# Redesigning a nanobody against a Natronolimnobius DUF7344 protein

The target is a DUF7344 domain-containing protein from Natronolimnobius: MHPETIDRTYKLLSNACRRQLLYLLLESEQWTVDTLARRLTAWEQETPAPAVTESETKQVKATLVHTHLPRLADHGAIEYDADREAVAPGSRFDEVCSFVDRARAVELGGSTSTQASSGELTS

The starting nanobody, numbered sequentially along its chain: QVQLQESGGGLVQPGGSLRLSCAASGSTSEILSMGWYRQAPGKQRELVAAIISKRIAKYADSVKGRFTISRDNAKNTVYLQMNSLKPEDTAVYYCTARQLGSFEKYWGQGTQVTVSS

The two are predicted to dock like this:
Amino acid sequence: MHPETIDRTYKLLSNACRRQLLYLLLESEQWTVDTLARRLTAWEQETPAPAVTESETKQVKATLVHTHLPRLADHGAIEYDADREAVAPGSRFDEVCSFVDRARAVELGGSTSTQASSGELTS
Amino acid sequence: QVQLQESGGGLVQPGGSLRLSCAASGSTSEILSMGWYRQAPGKQRELVAAIISKRIAKYADSVKGRFTISRDNAKNTVYLQMNSLKPEDTAVYYCTARQLGSFEKYWGQGTQVTVSS
């Protein structure tokens, strides 16, 4: 892997929201922007996803659509169809996830929080 | 279009083993994910195992440690090695695939696995 490619990958992964998004794609291959925004809002607020309102997801959804999803798609980490509002792993998803394995173990494994977050989604 | 062909199903005693295979044919460039779902009579179809983005293996909790998924990317073929089979593993097993540029899965016709003494 060329040094410039490694640098771009680390820049992509230097944002916690983008890392969390990749973790969600490891749980399920297919997402809508609305369901991603809800789950990311829940993560950000440390609140169960069913308790998150549409108004609370509005800012997170805007940031997803305008910033995070385009950057992830440009890298090849995800596929993003804006018209369908659909998101799935892209051709370079496994490469990007291999760079994040240590962070994922710390961020998800270090969360020994309540049972409320376990079993939330396996679709 | 992608066509999926399963093989390797059958009747086996509890504790036994089977190996399922599924080959993709047709327009098979850039198949990113391949996997297996199963459906028992009267139950909903459920994920068994999948290889996401060519390498990342994922398993249902009920089969972890007993089943192993593998993929030959050159042949566009996915395998499911099923060990320590139990009666509750009895189901029709369906192969699935997702291709780059598609957000919907292709499905095979299914192969019956029956675990009975």

All structures and outcomes here are computed predictions, and none has been measured.

## Ser33 to Arg, Phe103 to Tyr

What happens with arginine in place of the nanobody's Ser33 and tyrosine in place of its Phe103? Ser33, in CDR1, hydrogen-bonds to the target's Glu29. Phe103, in CDR3, lies against target residues 79–81 and 86–88, and its backbone bonds to Gln30.

Predicted affinity falls sharply, and no reliable complex emerges. Both side chains grow, so crowding is plausible. The starting sequence remains the best design so far, the base for each new mutant until one beats it.

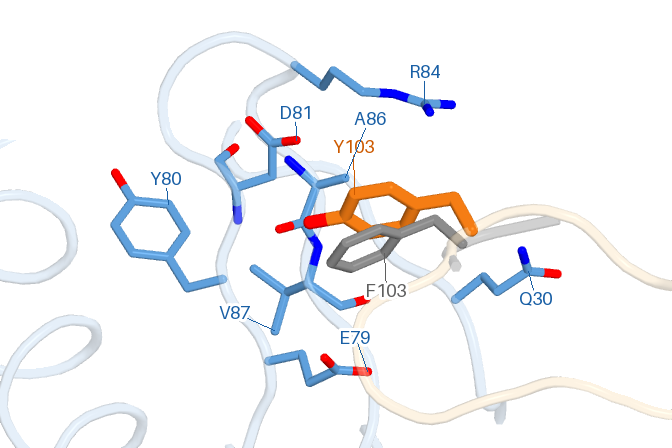
Tyrosine in place of Phe103, overlaid on the earlier pose near Glu79 and Ala86, with the old side chain gray, the new orange and target residues blue. The close-ups each come from a single predicted structure, whose polar contacts are dashed; the description keeps to bonds found in a majority of the models.

## Ser33 to Ile, Ile56 to Phe

How do isoleucine in place of Ser33 and phenylalanine in place of Ile56 fare? The serine bonds to the target's Glu29, while Ile56, in CDR2, touches its Leu26, Phe93 and Asp94.

This mutant is predicted to bind much more weakly. Ile33 rests against the target's Glu29 and Pro89, and Phe56 gains Cys97 but loses Phe93. Neighboring contacts shift too, suggesting that extra bulk disturbs the fit.

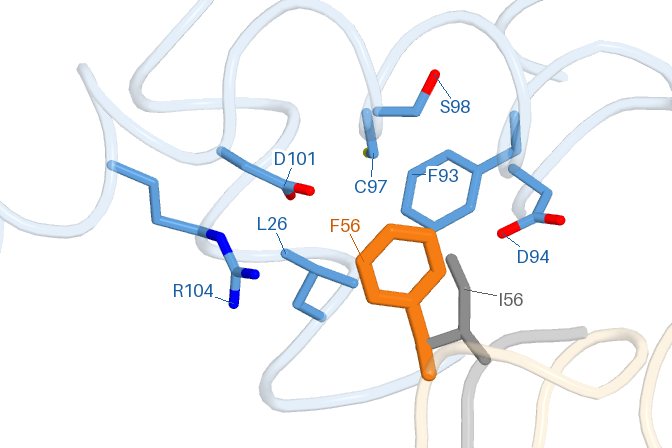
Phenylalanine in place of Ile56, with target Leu26, Phe93, Asp94 and Cys97.

## Gly101 to Val, Ser102 to Lys

What about valine in place of Gly101 and lysine in place of Ser102? The glycine's backbone hydrogen-bonds to the target's Glu79, which the serine only grazes.

Predicted affinity decreases steeply, with no dependable pose. Glycine allows backbone angles that valine resists, so the loop may lose its shape.

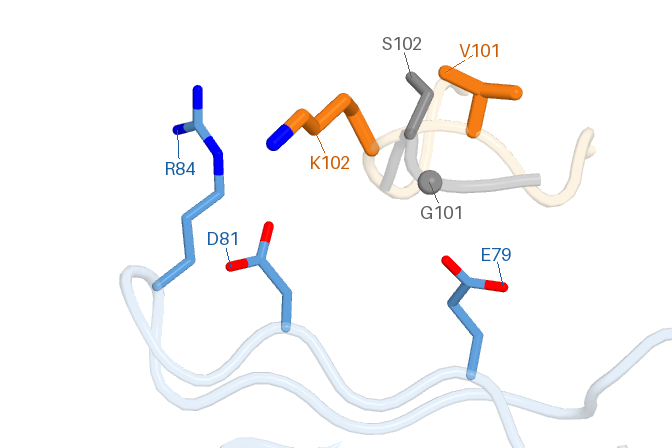
Valine and lysine in place of Gly101 and Ser102, with target Glu79, Asp81 and Arg84.

## Leu32 to Arg, Glu104 to Gln

Suppose we put arginine in place of Leu32 and glutamine in place of Glu104? The leucine covers the target's Gly90 and Ser91, and the glutamate forms a salt bridge with its Arg84.

By the model, the mutant is far less likely to bind, and its position is uncertain. Burying a charge against that target loop could be costly, as could neutralizing Arg84's partner.

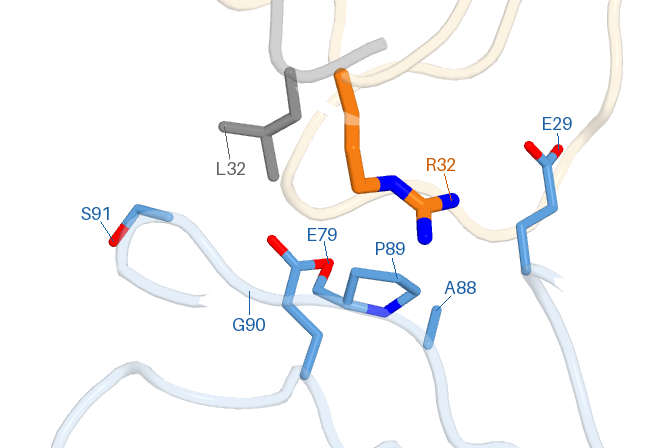
Arginine in place of Leu32, with target Pro89, Gly90 and Ser91.

## Leu32 to Phe, Arg98 to His, Ser102 to Asp, Phe103 to Tyr

What comes of phenylalanine in place of Leu32, histidine in place of Arg98, aspartate in place of Ser102 and tyrosine in place of Phe103? Arg98 forms salt bridges with the target's Glu29 and Glu79 and bonds to its Pro89 backbone. Leu32 meets the target's Gly90 and Ser91, Ser102 brushes Glu79, and Phe103 covers the strands at 79–81 and 86–88.

Predicted affinity drops a long way, leaving no trustworthy pose. Short, mostly neutral histidine probably cannot replace arginine between two acids, though the other substitutions may contribute.

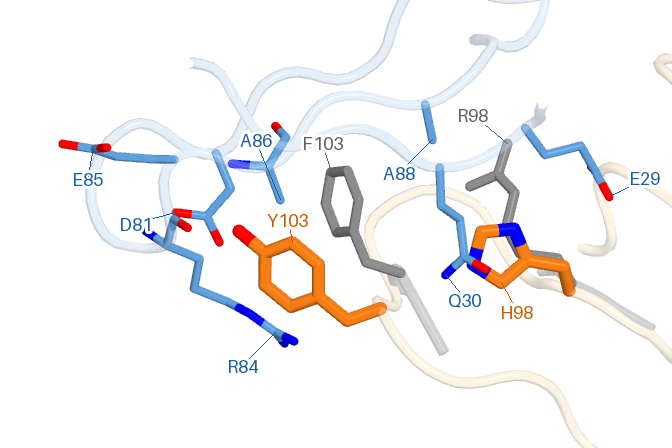
Tyrosine and histidine in place of Phe103 and Arg98, overlaid on the earlier pose near target Glu29, Asp81 and Ala88.

## Ile56 to Leu, Arg98 to Lys, Leu100 to Thr, Phe103 to Thr

How does the nanobody respond to leucine in place of Ile56, lysine in place of Arg98, and threonine in place of both Leu100 and Phe103? Ile56 contacts the target's Leu26, Phe93 and Asp94. The others all meet its Glu79, with Phe103 spreading across the strands.

It is predicted to bind far worse, with no settled placement. Threonine offers much less surface than an aromatic ring, which may explain part of the loss.

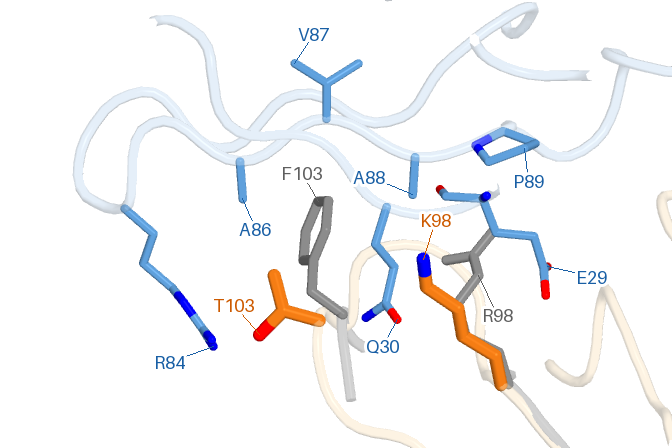
Threonine and lysine in place of Phe103 and Arg98, overlaid on the earlier pose near target Glu29, Ala86 and Ala88.

## Leu32 to Gln, Arg55 to Phe, Ile56 to Lys, Leu100 to Asn

What if we use glutamine in place of Leu32, phenylalanine in place of Arg55, lysine in place of Ile56 and asparagine in place of Leu100? Arg55 pairs with the target's Asp94. Leu32, Ile56 and Leu100 lie against target residues including Gly90, Phe93 and Glu79, respectively.

Predicted affinity falls heavily, and the model cannot place the mutant with confidence. Removing a salt bridge while making nonpolar contacts polar probably costs too much.

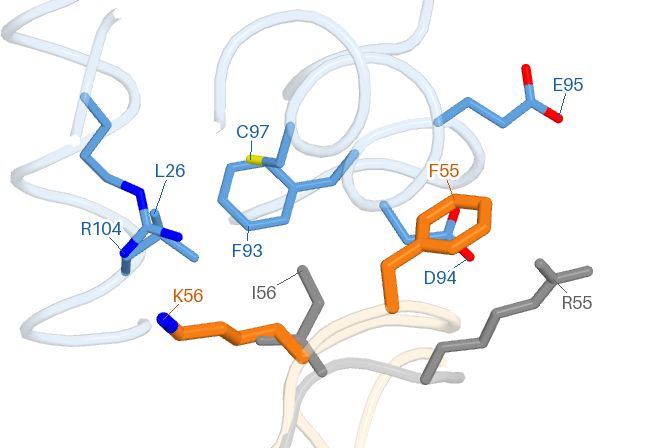
Lysine and phenylalanine in place of Ile56 and Arg55, overlaid on the earlier pose near target Leu26, Phe93 and Asp94.

## Arg98 to Leu, Glu104 to Ala

What follows from leucine in place of Arg98 and alanine in place of Glu104? The arginine pairs with the target's Glu29 and Glu79, the glutamate with its Arg84.

The mutant is predicted to bind much more weakly and has no convincing pose. Neither replacement can form salt bridges, so the target's charges are presumably left without partners.

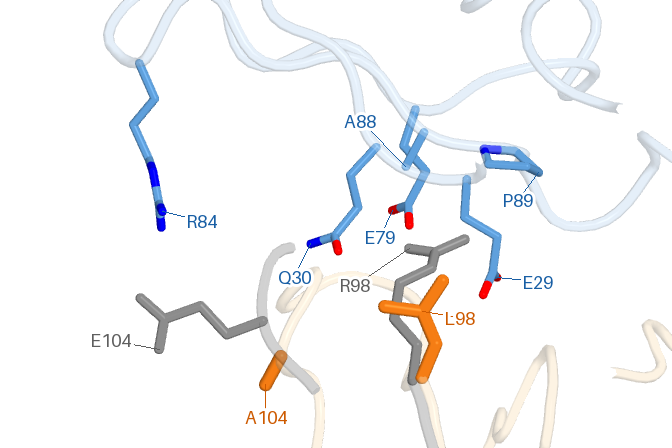
Leucine and alanine in place of Arg98 and Glu104, overlaid on the earlier pose near target Glu29, Glu79 and Arg84.

## Ser53 to Gly, Arg98 to Lys

Where do glycine in place of Ser53 and lysine in place of Arg98 lead? Ser53 bonds to the target's backbone at Gly90 and Asp94, while Arg98 links its Glu29, Glu79 and Pro89.

Predicted affinity decreases greatly, and the docking is unreliable. Lysine keeps the charge but lacks arginine's broad hydrogen-bonding head, and glycine has no hydroxyl. Either loss could be responsible.

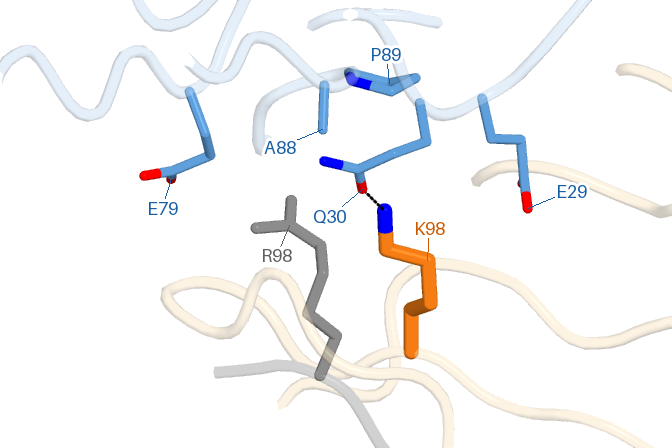
Lysine in place of Arg98, with target Glu29, Glu79 and Pro89.

## Lys58 to Asn, Phe103 to Leu

How about asparagine in place of Lys58 and leucine in place of Phe103? Lys58, in CDR2, bonds to the backbone of the target's Glu27, and Phe103 spans its strands.

This mutant is predicted to bind worse. Asn58 keeps the backbone bond. Leu103 still reaches the target's Asp81, Ala86 and Ala88 but loses Glu79, Tyr80 and Val87, making reduced coverage the likelier cause.

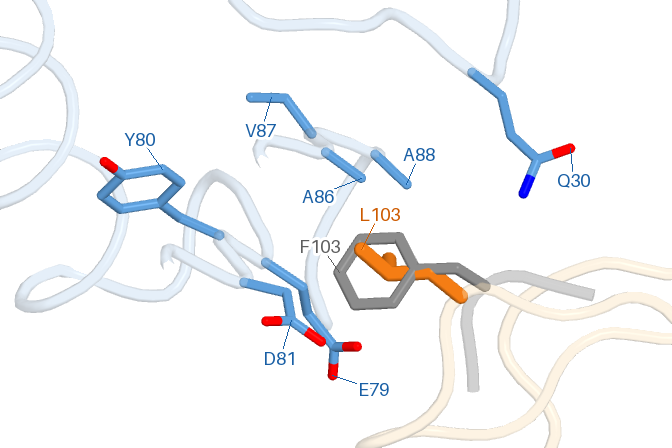
Leucine in place of Phe103, with target Glu79, Tyr80, Asp81 and Val87.

## Leu32 to Ile, Leu100 to Arg

What do isoleucine in place of Leu32 and arginine in place of Leu100 do? Leu32 sits on the target's Gly90 and Ser91, and Leu100 on its Glu79.

Predicted affinity rises, making this the best design so far. Ile32 keeps the same partners, Arg100 only skims Glu79, and the nanobody's Ser53 gains a bond to the target's Phe93 backbone. Extra positive charge may suit this acidic surface, but the contacts offer no clear explanation.

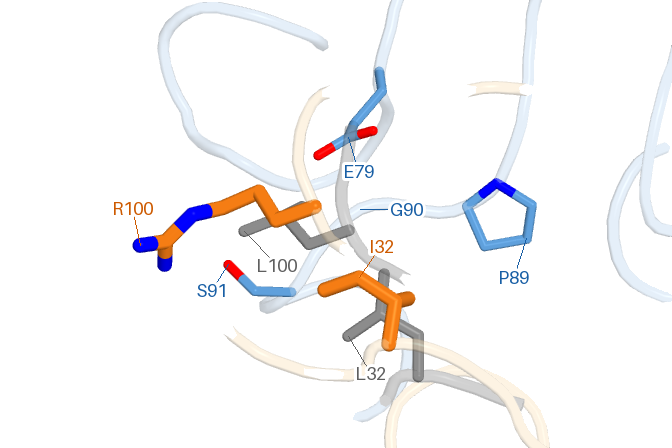
Isoleucine and arginine in place of Leu32 and Leu100, with target Glu79, Gly90 and Ser91.

## Ser53 to Asn, Lys58 to Ile, Ser102 to Asn, Glu104 to Asp

What happens with asparagine in place of both Ser53 and Ser102, isoleucine in place of Lys58 and aspartate in place of Glu104? Ser53 bonds along the target's backbone from Gly90 to Asp94, and Lys58 to that of Glu27. Ser102 grazes the target's Glu79, while Glu104 now lacks a steady partner.

The mutant is predicted to bind more tightly, and all four substitutions carry forward. Ile58 settles against the target's Leu26, Ser28 and Glu29, Asp104 pairs with Arg84, and framework Tyr37 gains a bond to Glu29. Asn53 keeps the Gly90 bond, and Asn102 stays peripheral. The gains apparently outweigh several lost hydrogen bonds, though no single substitution can be credited.

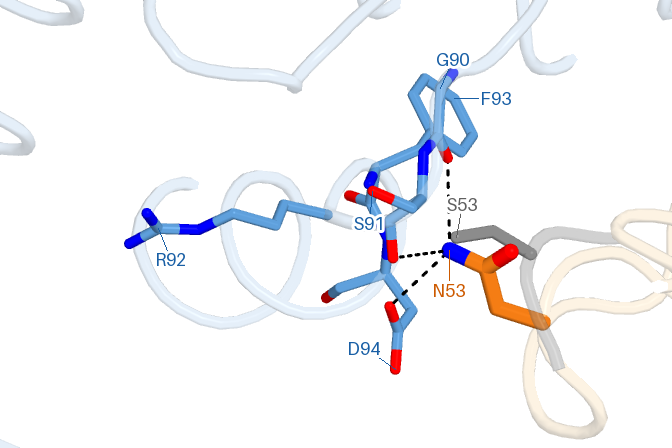
Asparagine in place of Ser53, with target Gly90, Phe93 and Asp94.

## Ile32 to Thr, Ala50 to Lys, Asn53 to Tyr, Phe103 to Gln

How do threonine in place of Ile32, lysine in place of Ala50, tyrosine in place of Asn53 and glutamine in place of Phe103 fare? Ile32 and Asn53 meet the target's Gly90, Ala50 brushes its Glu29, and Phe103 covers its strands.

Binding is far less likely, by the model, and no clear pose appears. Losing the ring at 103 while enlarging residues 50 and 53 plausibly spoils the fit.

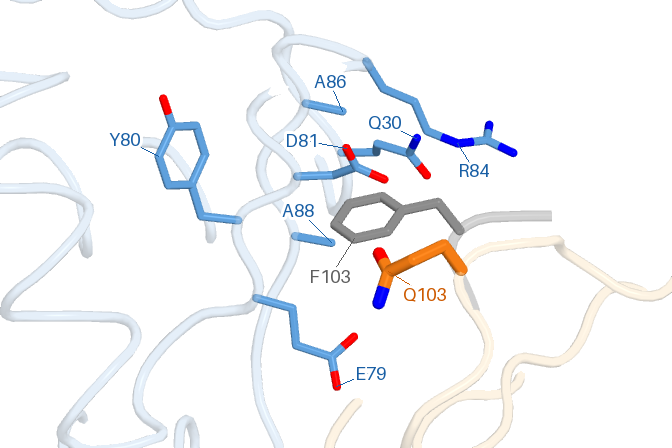
Glutamine in place of Phe103, overlaid on the earlier pose near target Glu79, Asp81 and Ala86.

## Ile32 to Leu, Ala50 to Val

What about leucine in place of Ile32 and valine in place of Ala50? The isoleucine contacts the target's Gly90 and Ser91, and the alanine hardly reaches its Glu29.

Predicted affinity is essentially unchanged, so neither substitution is kept. Leu32 adds the target's Glu79, and Val50 remains marginal. The target's Glu29 gains a salt bridge with the nanobody's Arg98 but loses Tyr37 and Ile58, changes that may cancel out.

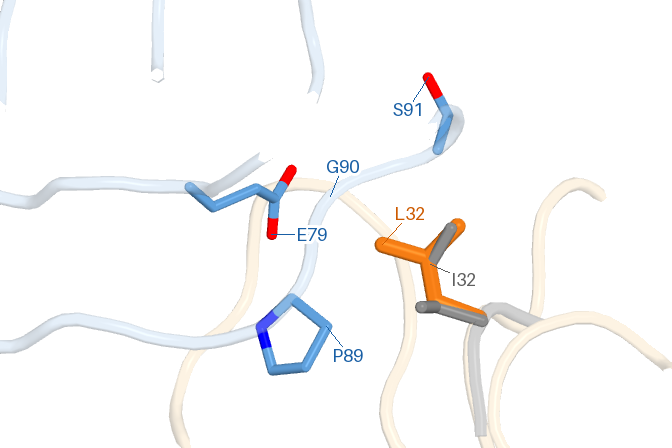
Leucine in place of Ile32, with target Glu79, Gly90 and Ser91.

## Asn53 to Met, Arg55 to Tyr, Arg100 to Asn, Lys105 to Gln

Suppose we try methionine in place of Asn53, tyrosine in place of Arg55, asparagine in place of Arg100 and glutamine in place of Lys105? Asn53, Arg55 and Lys105 bond to the target's Gly90, Asp94 and Gln30, respectively. Arg100 skims its Glu79 and Ser91.

Predicted affinity falls steeply, without a credible pose. Stripping three positive charges probably weakens attraction to this acidic face.

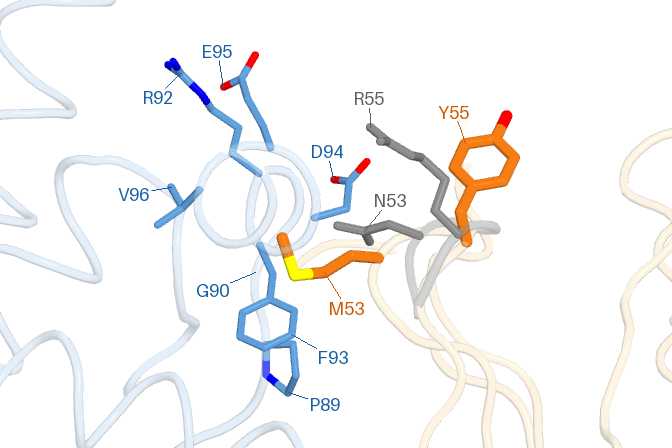
Methionine and tyrosine in place of Asn53 and Arg55, overlaid on the earlier pose near target Gly90 and Asp94.

## Gly101 to Arg, Phe103 to Tyr

What comes of arginine in place of Gly101 and tyrosine in place of Phe103? The glycine's backbone bonds to the target's Glu79, and the ring lies on the strands alongside.

The mutant is predicted to bind far worse, its placement unresolved. The loop may need glycine, or the ring's site may not accept a hydroxyl. Neither has been tested alone.

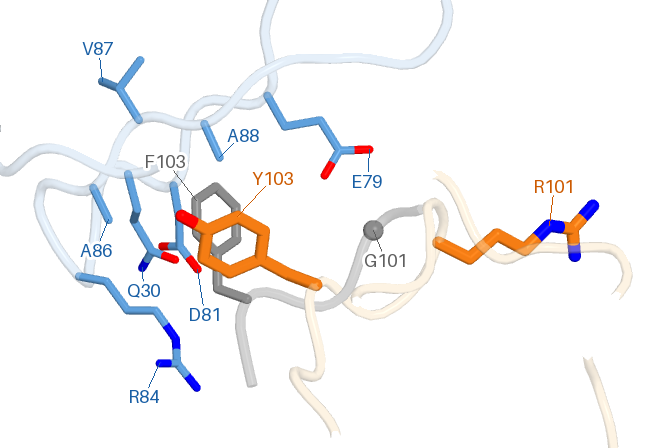
Tyrosine and arginine in place of Phe103 and Gly101, overlaid on the earlier pose near target Glu79, Asp81 and Arg84.

## Ser33 to Thr, Gln99 to Val

What do threonine in place of Ser33 and valine in place of Gln99 do? Ser33 hydrogen-bonds to the target's Glu29, and Gln99 has only a glancing contact with its Glu79.

Predicted affinity increases, and this becomes the best design so far. Thr33 leans on Glu29 without the hydrogen bond, while Val99 stays marginal. The contacts explain little, though these compact, branched side chains might steady the loops.

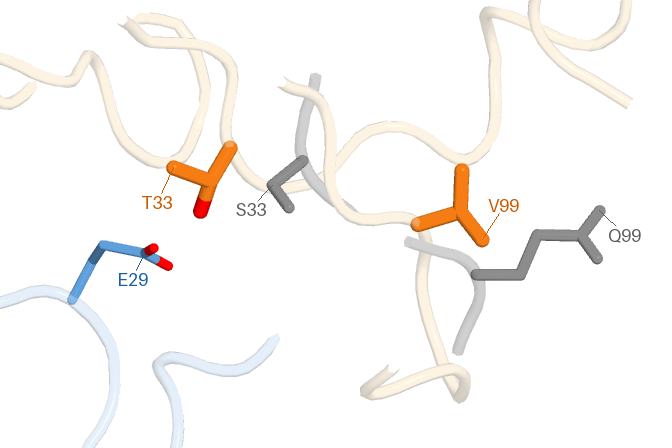
Threonine and valine in place of Ser33 and Gln99, with target Glu29.

## Asn53 to Phe, Tyr59 to Phe, Phe103 to Leu, Lys105 to Glu

What follows from phenylalanine in place of both Asn53 and Tyr59, leucine in place of Phe103 and glutamate in place of Lys105? Asn53 bonds to the target's backbone, Tyr59 brushes its Glu27 and Gln115, and Phe103 covers its strands. Lys105 now pairs with the target's Glu29 and bonds to Gln30.

Predicted affinity decreases sharply, with no reliable complex. Glu105 would probably repel Glu29, and Phe53 cannot make asparagine's side-chain hydrogen bonds.

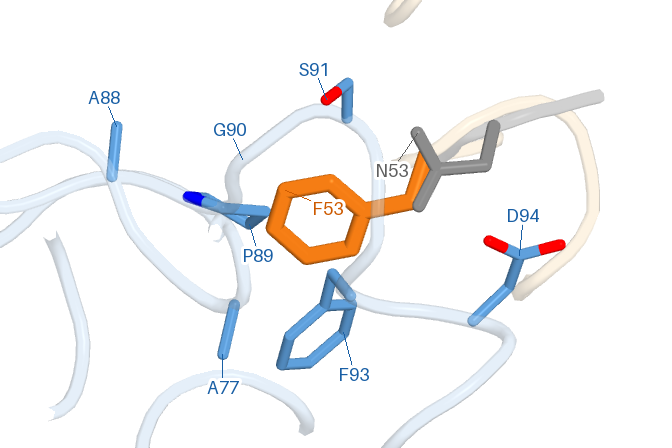
Phenylalanine in place of Asn53, overlaid on the earlier pose near target Gly90, Phe93 and Asp94.

## What this target wants

The best design overall carries Ile32, Thr33, Asn53, Ile58, Val99, Arg100, Asn102 and Asp104. It is predicted to bind far better than the start, with a confidently modelled interface.

Its sequence: QVQLQESGGGLVQPGGSLRLSCAASGSTSEIITMGWYRQAPGKQRELVAAIINKRIAIYADSVKGRFTISRDNAKNTVYLQMNSLKPEDTAVYYCTARVRGNFDKYWGQGTQVTVSS

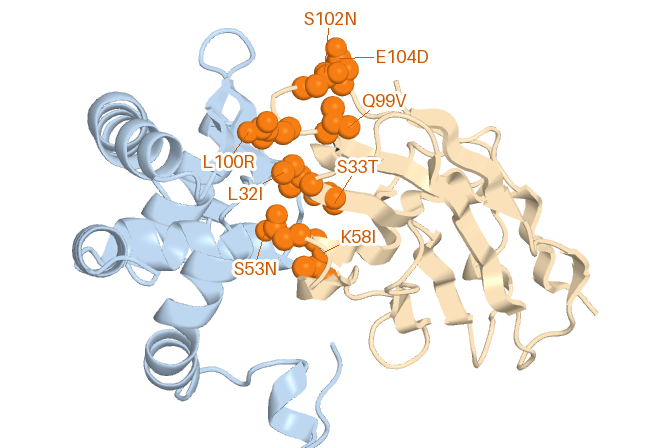
The final complex, with the target pale blue, the nanobody pale orange and side chains that differ from the start as orange spheres.

The predictions favor a CDR3 with phenylalanine at 103 across the target's strands and glycine at 101 beside its Glu79. They also favor complementary charges: the nanobody's Arg98, Arg55, Lys105 and Asp104 face the target's Glu79, Asp94, Glu29 and Arg84, respectively.

Elsewhere, they favor isoleucine or leucine at nanobody position 32, a small residue such as threonine at 33, and a small hydrogen-bonding side chain at 53. Isoleucines at 52, 56 and 58 cover the target's surface around Pro89, Phe93 and Leu26.

The predictions argue against bulk at 33 or 53, loss of the positive charges, and replacing Arg98, Gly101 or Phe103, even with close relatives. Since every mutant combines substitutions, these preferences remain inferences.